# Reading a nanobody's interface with the toxin HipA

The starting design is a 117-residue nanobody that has no well-defined position on its target, the bacterial toxin HipA, when the two are modeled together. All structures here are computed, so read every effect on binding as a prediction rather than a measurement.

Target sequence: MVVNALAVGCGLNVAATQARKFASDHHCFMVRRFDRTDAGQRLHFASAMTLTRHQDGDDYSTGVSYLELAEVLIRNGAQTKADLQELWSRIVFNILVFNSDDHLRNHGFILVPGKGWRLSEAYDINPVPRADGLKLNITEADNALDMELAREVAEYFRLKLTDADEIIASFRGIVSQWRTIADSLTLPYREQEQMAEAFRCAM

Starting nanobody: QLQLVESGGGLVQAGGSMRLSCAASGSIRGRKMGWHRQAPGKQRELVAAIWLSNTYYDDSVKGRFTISRDNTKNTVYLQMNSLKVEDTAVYYCARLPSLYSGVAEYWGQGTQVTVSS

In silico complex, binder last:
């Protein structure tokens, strides 16, 4: 809930979610189906595993990187520049909230007939506050949770460094207000304290 | 709740120029911002948008209109030159989910621009 609200606040293209209480105090998320139009037509979805020819479980240790996702958009993208900039912005967000469990299976593409692939809505954003690195490399070989690595590759995602720094500053400002969002969602103080490590890079 | 307040509209002769301003109650840094317009009896349409150093213009205004921003003043501008009678509309400032969106997250109240022949 908190992290999804922060992602929406940052302007990332995230799959819609709903929190529901059932016969208990537990909440579950309901994610809007994004592989269909509002008229119900089936969109052609392909996972990043399919388009990069990797298997589930392939990660930084086998050389998999966000650069390979970028290559799908560079070679076959329907809106290459916009989607590269969105993808890079997601890397920045992942660093700021420690979404370190961002596996290749969490990425996908939607085919626009006659034009190519669009980056799908982001889904399954989950912080892992004590992880040492991302599941995917930011550069060809480095998966550190390090904003300087994101800056190093920004031009590959067709962002001028000044524009990249503007995105970073904007996202830091939003993520740094995470307790306000958590309070508005009535999260108990103890649960907030357990989350706090995830946001230390925005503080 | 972000608030957007437009100013600078009014009456202008065809061929003239006008500059619209949109003051935001919060930071516009890193945000996708735009101008829409709605002529009487027509649908609201995106005119121009800005995100970072990127700009978009509708074909009907390219070369005549310029969108810009000042992050220190939290203000977005629309410079309109070589105005035509068909540019007559209510102009709305908006924060956008994307540069090509006809839908906005926040709208201003609008400012009337009237171009007389």
């Amino acid at each position: 809930m908190v992290v999804n609200a922060l992602a929406v606040g940052c302007g990332l293209n995230v799959a819609a979610t709903q929190a529901r209480k059932f016969a208990s105090d537990h909440h579950c998320f309901m994610v809007r189906r994004f592989d269909r139009t509002d008229a119900g037509q089936r969109l052609h979805f392909a996972s990043a595993m399919t388009l990069t020819r990797h298997q589930d479980g392939d990660d930084y240790s086998t050389g998999v990187s966000y650069l390979e996702l970028a290559e799908v958009l560079i070679r076959n993208g329907a809106q290459t520049k916009a989607d590269l900039q969105e993808l890079w912005s997601r890397i920045v967000f992942n660093i700021l909230v420690f979404n370190s469990d961002d596996h290749l299976r969490n990425h996908g593409f939607i085919l626009v007939p006659g034009k190519g692939w669009r980056l799908s809505e982001a889904y399954d954003i989950n912080p892992v506050p004590r992880a040492d690195g991302l599941k995917l490399n930011i550069t060809e070989a480095d998966n550190a949770l390090d904003m300087e690595l994101a800056r190093e590759v920004a031009e590959y995602f067709r962002l001028k460094l000044t524009d990249a720094d503007e995105i970073i500053a904007s996202f830091r400002g939003i993520v740094s207000q995470w307790r306000t969002i958590a309070d508005s969602l009535t999260l108990p103080y103890r649960e907030q304290e357990q989350m706090a490590e995830a946001f230390r890079c925005a503080m | 709740q972000l608030q957007l307040v437009e100013s600078g509209g009014g009456l202008v002769q065809a061929g003239g120029s006008m500059r619209l301003s949109c003051a935001a109650s919060g930071s516009i840094r890193g945000r996708k911002m735009g101008w829409h317009r709605q002529a009487p009896g027509k649908q609201r349409e995106l005119v121009a948008a800005i995100w970072l150093s990127n700009t978009y213009y509708d074909d009907s205004v390219k070369g005549r209109f310029t969108i810009s921003r000042d992050n220190t003043k939290n203000t977005v501008y629309l410079q309109m030159n070589s105005l035509k009678v068909e540019d007559t509309a209510v102009y709305y400032c908006a924060r956008l989910p994307s540069l090509y969106s006809g839908v906005a997250e926040y709208w201003g109240q609008g400012t009337q621009v009237t171009v007389s022949s």

Residues are numbered sequentially along each chain, not by an antibody scheme.

## The three binding loops

Step 1 is L52K, in CDR2. Its predicted effect on binding, judged against the starting design, is a reduction. A hydrophobic side chain becomes a charged one, but neither version docks reliably, so contacts cannot explain the result. The starting design remains the current lead.

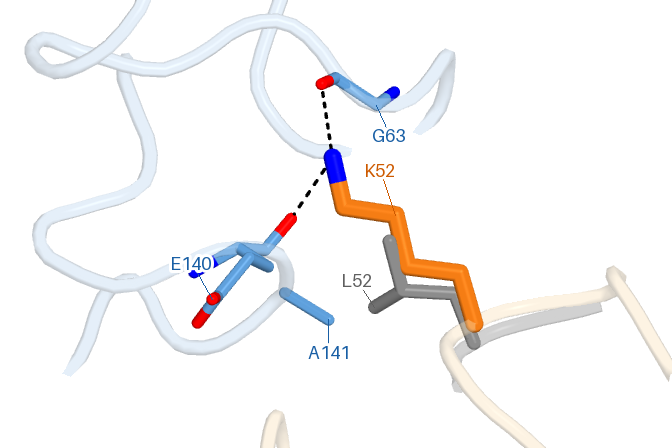
L52K near target Gly63, Glu140 and Ala141, with the old binder laid onto the new pose; close-ups show the old side chain in gray, the new in orange and target residues in blue. In every panel, a dashed line is a polar contact in that particular model; the text counts only contacts that most of the models share.

Step 2 combines R31F in CDR1, S53D in CDR2 and P97R in CDR3. The model suggests that they leave affinity far higher than before. The nanobody now adopts a definite pose, with Phe31 against target Cys10 and Gly11, and Arg97 against target Asn13. Its Asp53 meets a target helix, forming a salt bridge and a backbone hydrogen bond with Lys81 and a hydrogen bond with Gln85. This step cannot divide the credit, and all three mutations enter the current lead.

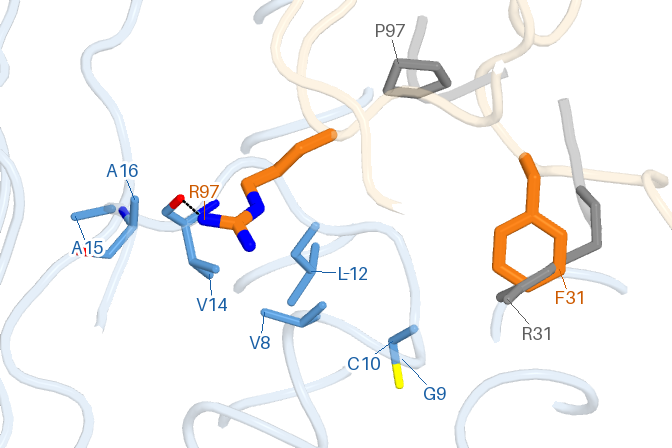
R31F and P97R beside target Val8, Gly9, Cys10, Leu12 and Val14.

Step 3 is Y100K, in CDR3. Compared with the current lead, the computed binding outcome is a large loss. Tyr100 rests against target Gln79, whereas the lysine lies close to target Lys115, and the nanobody's Phe31 also loses touch with Gly11. Repulsion between like charges is a plausible cause, and tyrosine stays.

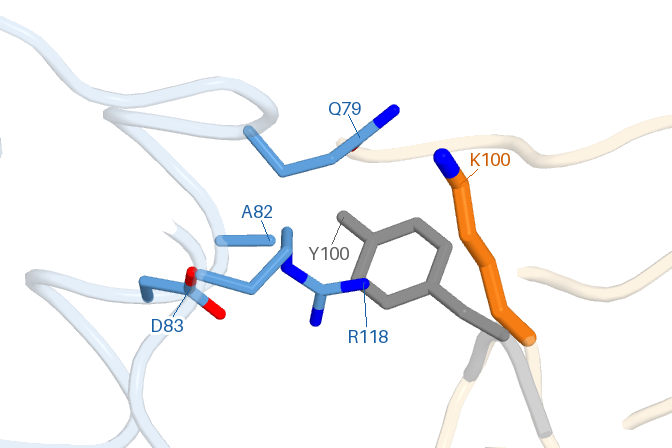
Y100K among target Gln79, Ala82, Asp83 and Arg118.

In step 4, the reversion D53S, binding probably deteriorates sharply. Serine gives up target Lys81 and Gln85 and hydrogen-bonds to Asp163 instead. The pose shifts, taking the nanobody's Trp51 from Ala82 and Glu86 over to Ile167. This isolates one mutation from step 2 and suggests that Asp53, which is retained, holds CDR2 in place through its charge.

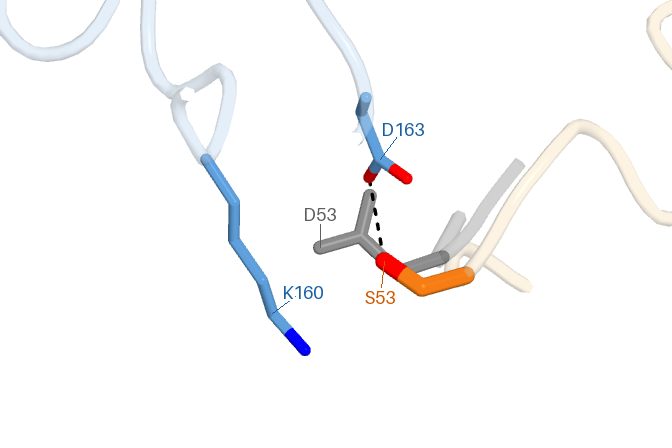
D53S near target Lys160 and Asp163, with the old binder laid onto the new pose.

## CDR3 and the target from Val8 to Asn13

Step 5 is R97N, and its modeled effect on binding, relative to the current lead, is an improvement. Arginine simply leans on target Asn13. In a shifted pose, asparagine hydrogen-bonds to the backbone of target Val8 and Leu12, nestles against Gly11 and pairs its own backbone with that of Asn13. A short amide can both donate and accept hydrogen bonds, which likely suits this exposed main chain. Elsewhere, the nanobody's Phe31 trades Gly11 for Ile174, and its Arg29 loses a salt bridge to Glu166. Asn97 is carried forward.

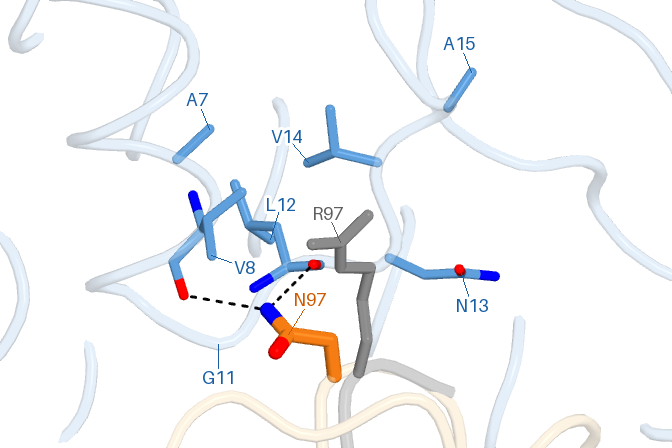
R97N with target Val8, Gly11, Leu12 and Asn13.

Step 6 is E105D, also in CDR3, and the model puts affinity far lower than before. Glu105 lies against target Val8, which the shorter aspartate hardly reaches. The nanobody's Asn97 also loses its hold on Val8, Gly11 and Leu12, although Arg29 regains its salt bridge. Since the charge is unchanged, length appears to be what matters, and Glu105 stays.

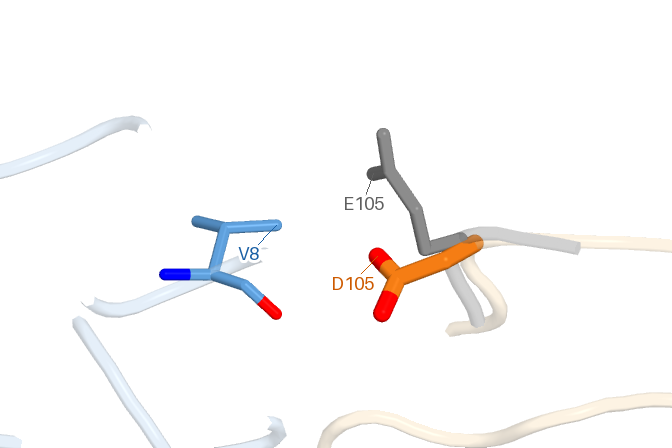
E105D beside target Val8.

## CDR1, CDR2 and the target helices

Step 7 is R29T, in CDR1. With the current lead as the point of comparison, the predicted outcome is a wash. Both side chains touch target Glu166, so arginine's charge seems to add little in this setting. The nanobody's Tyr100 also moves its hydrogen bond from Asp83 to Gln79. The mutation is not kept.

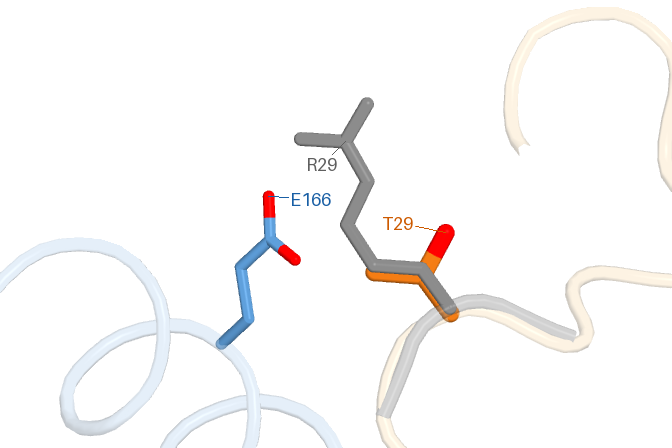
R29T beside target Glu166.

For step 8, D53V in CDR2, binding is expected to deteriorate severely. Valine can form neither the salt bridge to target Lys81 nor the hydrogen bond to Gln85, and the nanobody no longer settles into a reliable pose. With both a polar and a hydrophobic replacement faring badly, the carboxylate looks important, and Asp53 remains.

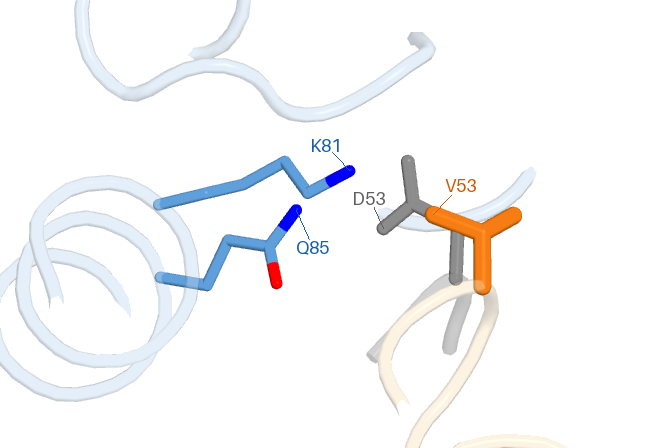
D53V near target Lys81 and Gln85, with the variant laid onto the earlier design's pose.

Step 9 is G30I, in CDR1, and its computed effect on binding is an improvement over the current lead. Glycine makes no lasting contact, while isoleucine lies along a target helix, touching Glu166, Ile167 and Ser170. The neighboring Arg29 now forms salt bridges with target Asp163 and Glu166 and a hydrogen bond to the backbone of Thr162. Isoleucine probably both covers unused surface and steadies a flexible loop. It joins the current lead.

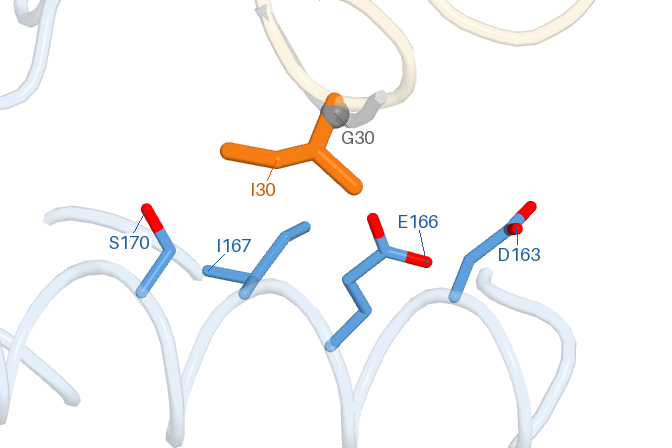
G30I with target Asp163, Glu166, Ile167 and Ser170.

## Across the CDRs

Step 10 brings together R29K in CDR1, L52M in CDR2 and R95S in CDR3. The model suggests that they leave affinity much lower. Lys29 still touches target Glu166 but lacks arginine's salt bridges and hydrogen bond. Met52 keeps target Asp163 and exchanges Gln85 for Ile167. Ser95 drops arginine's hydrogen bond to the backbone of target Gly9, and nearby Asn97 lets go of Val8, Gly11 and Leu12. Any of the mutations could contribute, and none is kept.

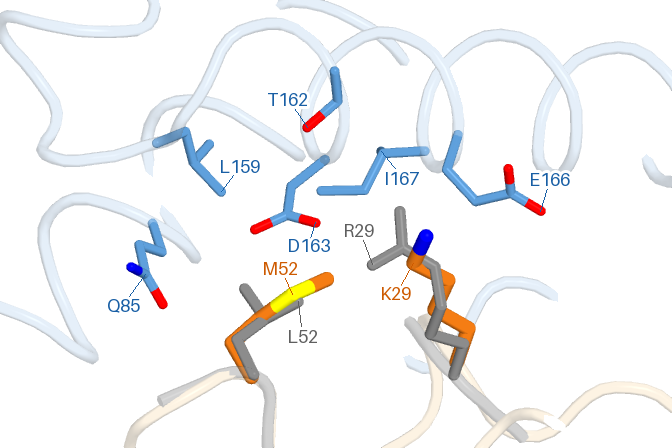
R29K and L52M with target Gln85, Thr162, Asp163, Glu166 and Ile167.

Step 11 joins R29L to the reversions I30G and N97R. Against the current lead, the modeled outcome is a heavy loss. Leu29 retains only a contact with target Glu166, and Gly30 leaves that helix uncovered. Arg97 touches target Asn13 and bonds to the backbone of Val14, but misses asparagine's hydrogen bonds. Undoing two earlier gains may be explanation enough, so leucine's own effect is unknown. The current lead stands.

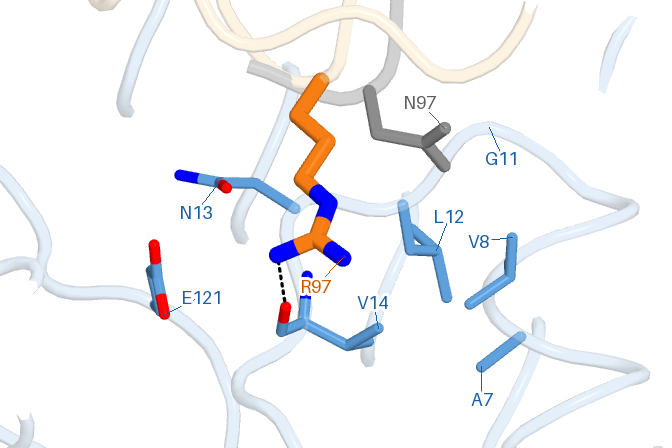
N97R with target Val8, Gly11, Leu12, Asn13 and Val14.

For step 12, with D53Y and N54Y in CDR2 and Y100Q in CDR3, binding probably weakens greatly. No dependable pose emerges. In the current lead, Asp53 holds target Lys81, Asn54 touches Ala82 and bonds to Gln85, and Tyr100 contacts Gln79, Asp83 and Arg118. Losing Asp53 is a reasonable suspect, given steps 4 and 8, but the effects cannot be separated. All three mutations are set aside.

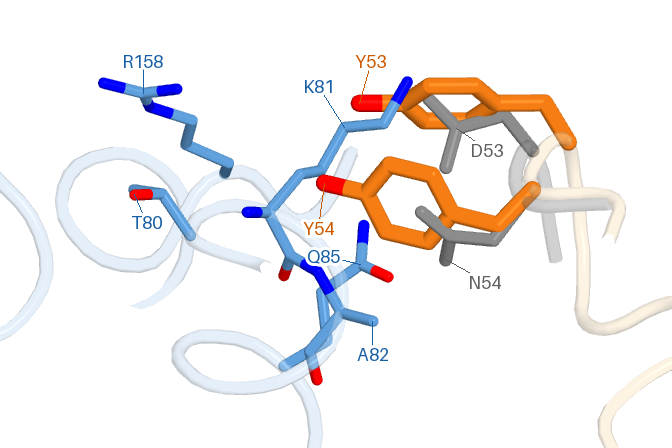
D53Y and N54Y near target Lys81, Ala82 and Gln85, with the variant laid onto the earlier design's pose.

## Around target Gly11, Glu86 and Arg118

Step 13 is K32M, in CDR1. Its predicted effect on binding, judged against the current lead, is a large reduction. Lys32 links two parts of the target, hydrogen-bonding to the backbone of Gly11 and forming a salt bridge with Glu86. Methionine has similar length but no charge, and the variant cannot be placed with confidence. The charged tip appears to be the key, so lysine stays.

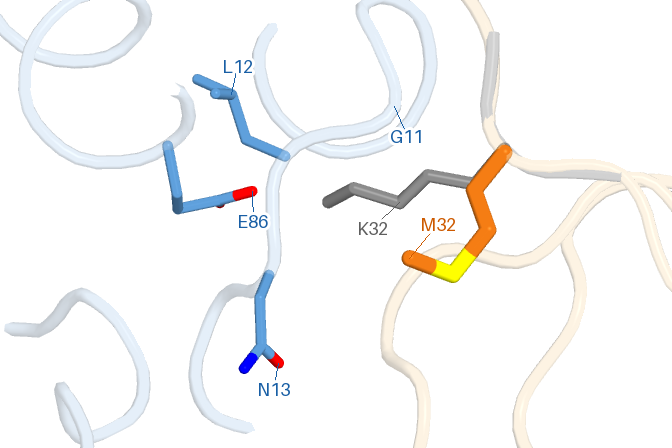
K32M near target Gly11, Leu12, Asn13 and Glu86, with the variant laid onto the earlier design's pose.

Step 14 is Y100L, which the model suggests leaves affinity about where it was. Leucine keeps the contact with target Arg118 but gives up Gln79 and the hydrogen bond to Asp83, while the nanobody's Ser98 picks up Asn13. Tyrosine's ring and hydroxyl therefore seem dispensable, which supports charge as the trouble in step 3. The current lead keeps Tyr100.

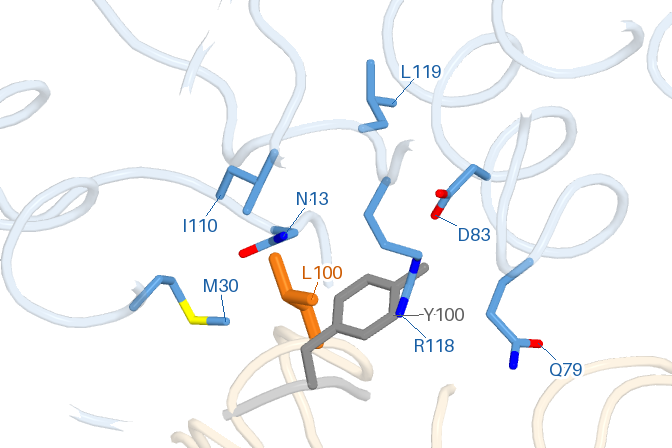
Y100L among target Asn13, Gln79, Asp83 and Arg118.

Step 15 is N97Y, and the computed outcome, compared with the current lead, is a large loss. Tyrosine rests on target Val8 without any of asparagine's hydrogen bonds. The nanobody's Glu105 leaves Val8, and its Arg29 loses the bond to Thr162 and the bridge to Glu166. New contacts from Ile30 to target Phe171 and from Phe31 to target Gly11 do not compensate. Like arginine, tyrosine is probably too large to fit closely against this backbone, and Asn97 stays.

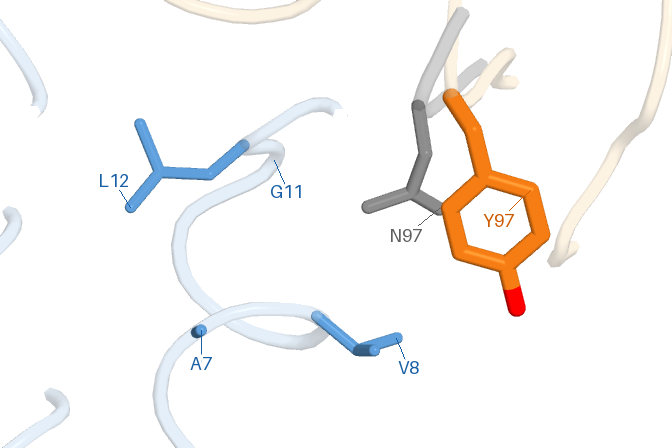
N97Y with target Ala7, Val8, Gly11 and Leu12.

## The whole interface

The best design is the one from step 9. It differs from the start by G30I, R31F, S53D and P97N, and is predicted to bind far better.

Final nanobody: QLQLVESGGGLVQAGGSMRLSCAASGSIRIFKMGWHRQAPGKQRELVAAIWLDNTYYDDSVKGRFTISRDNTKNTVYLQMNSLKVEDTAVYYCARLNSLYSGVAEYWGQGTQVTVSS

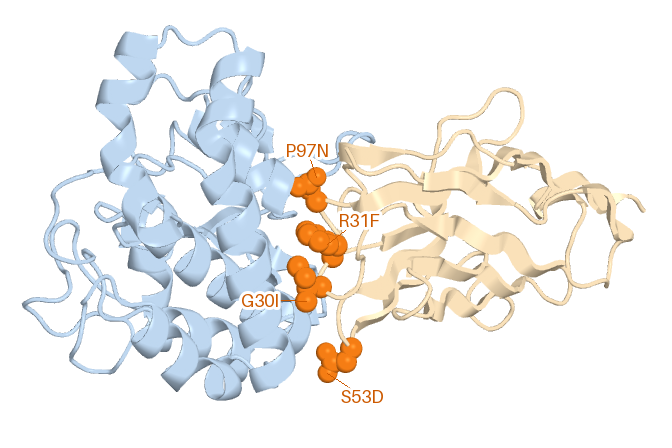
The final complex, with HipA in pale blue, the nanobody in pale orange and the side chains that differ from the start as orange spheres.

Against HipA, the predictions favor a binder with complementary charges along one target helix: Asp53 facing Lys81 and Gln85, and Lys32 facing Glu86. They also favor a compact amide at binder position 97 for the target backbone from Val8 to Asn13, glutamate's reach at 105 for Val8, and a hydrophobic side chain such as isoleucine at 30 for the helix around Ile167.

The binder's Trp51, Leu52, Asn54 and Arg95 also line the interface, though their individual worth in this pose, like that of Phe31, is untested. Position 100 accepts tyrosine or leucine. Position 29 tolerates threonine beside Gly30, but arginine may matter more once Ile30 is present.

The changes to avoid, by these predictions, are removing the charge at 32 or 53, placing a bulky residue at 97, shortening 105, and putting a lysine at 100, close to the target's Lys115.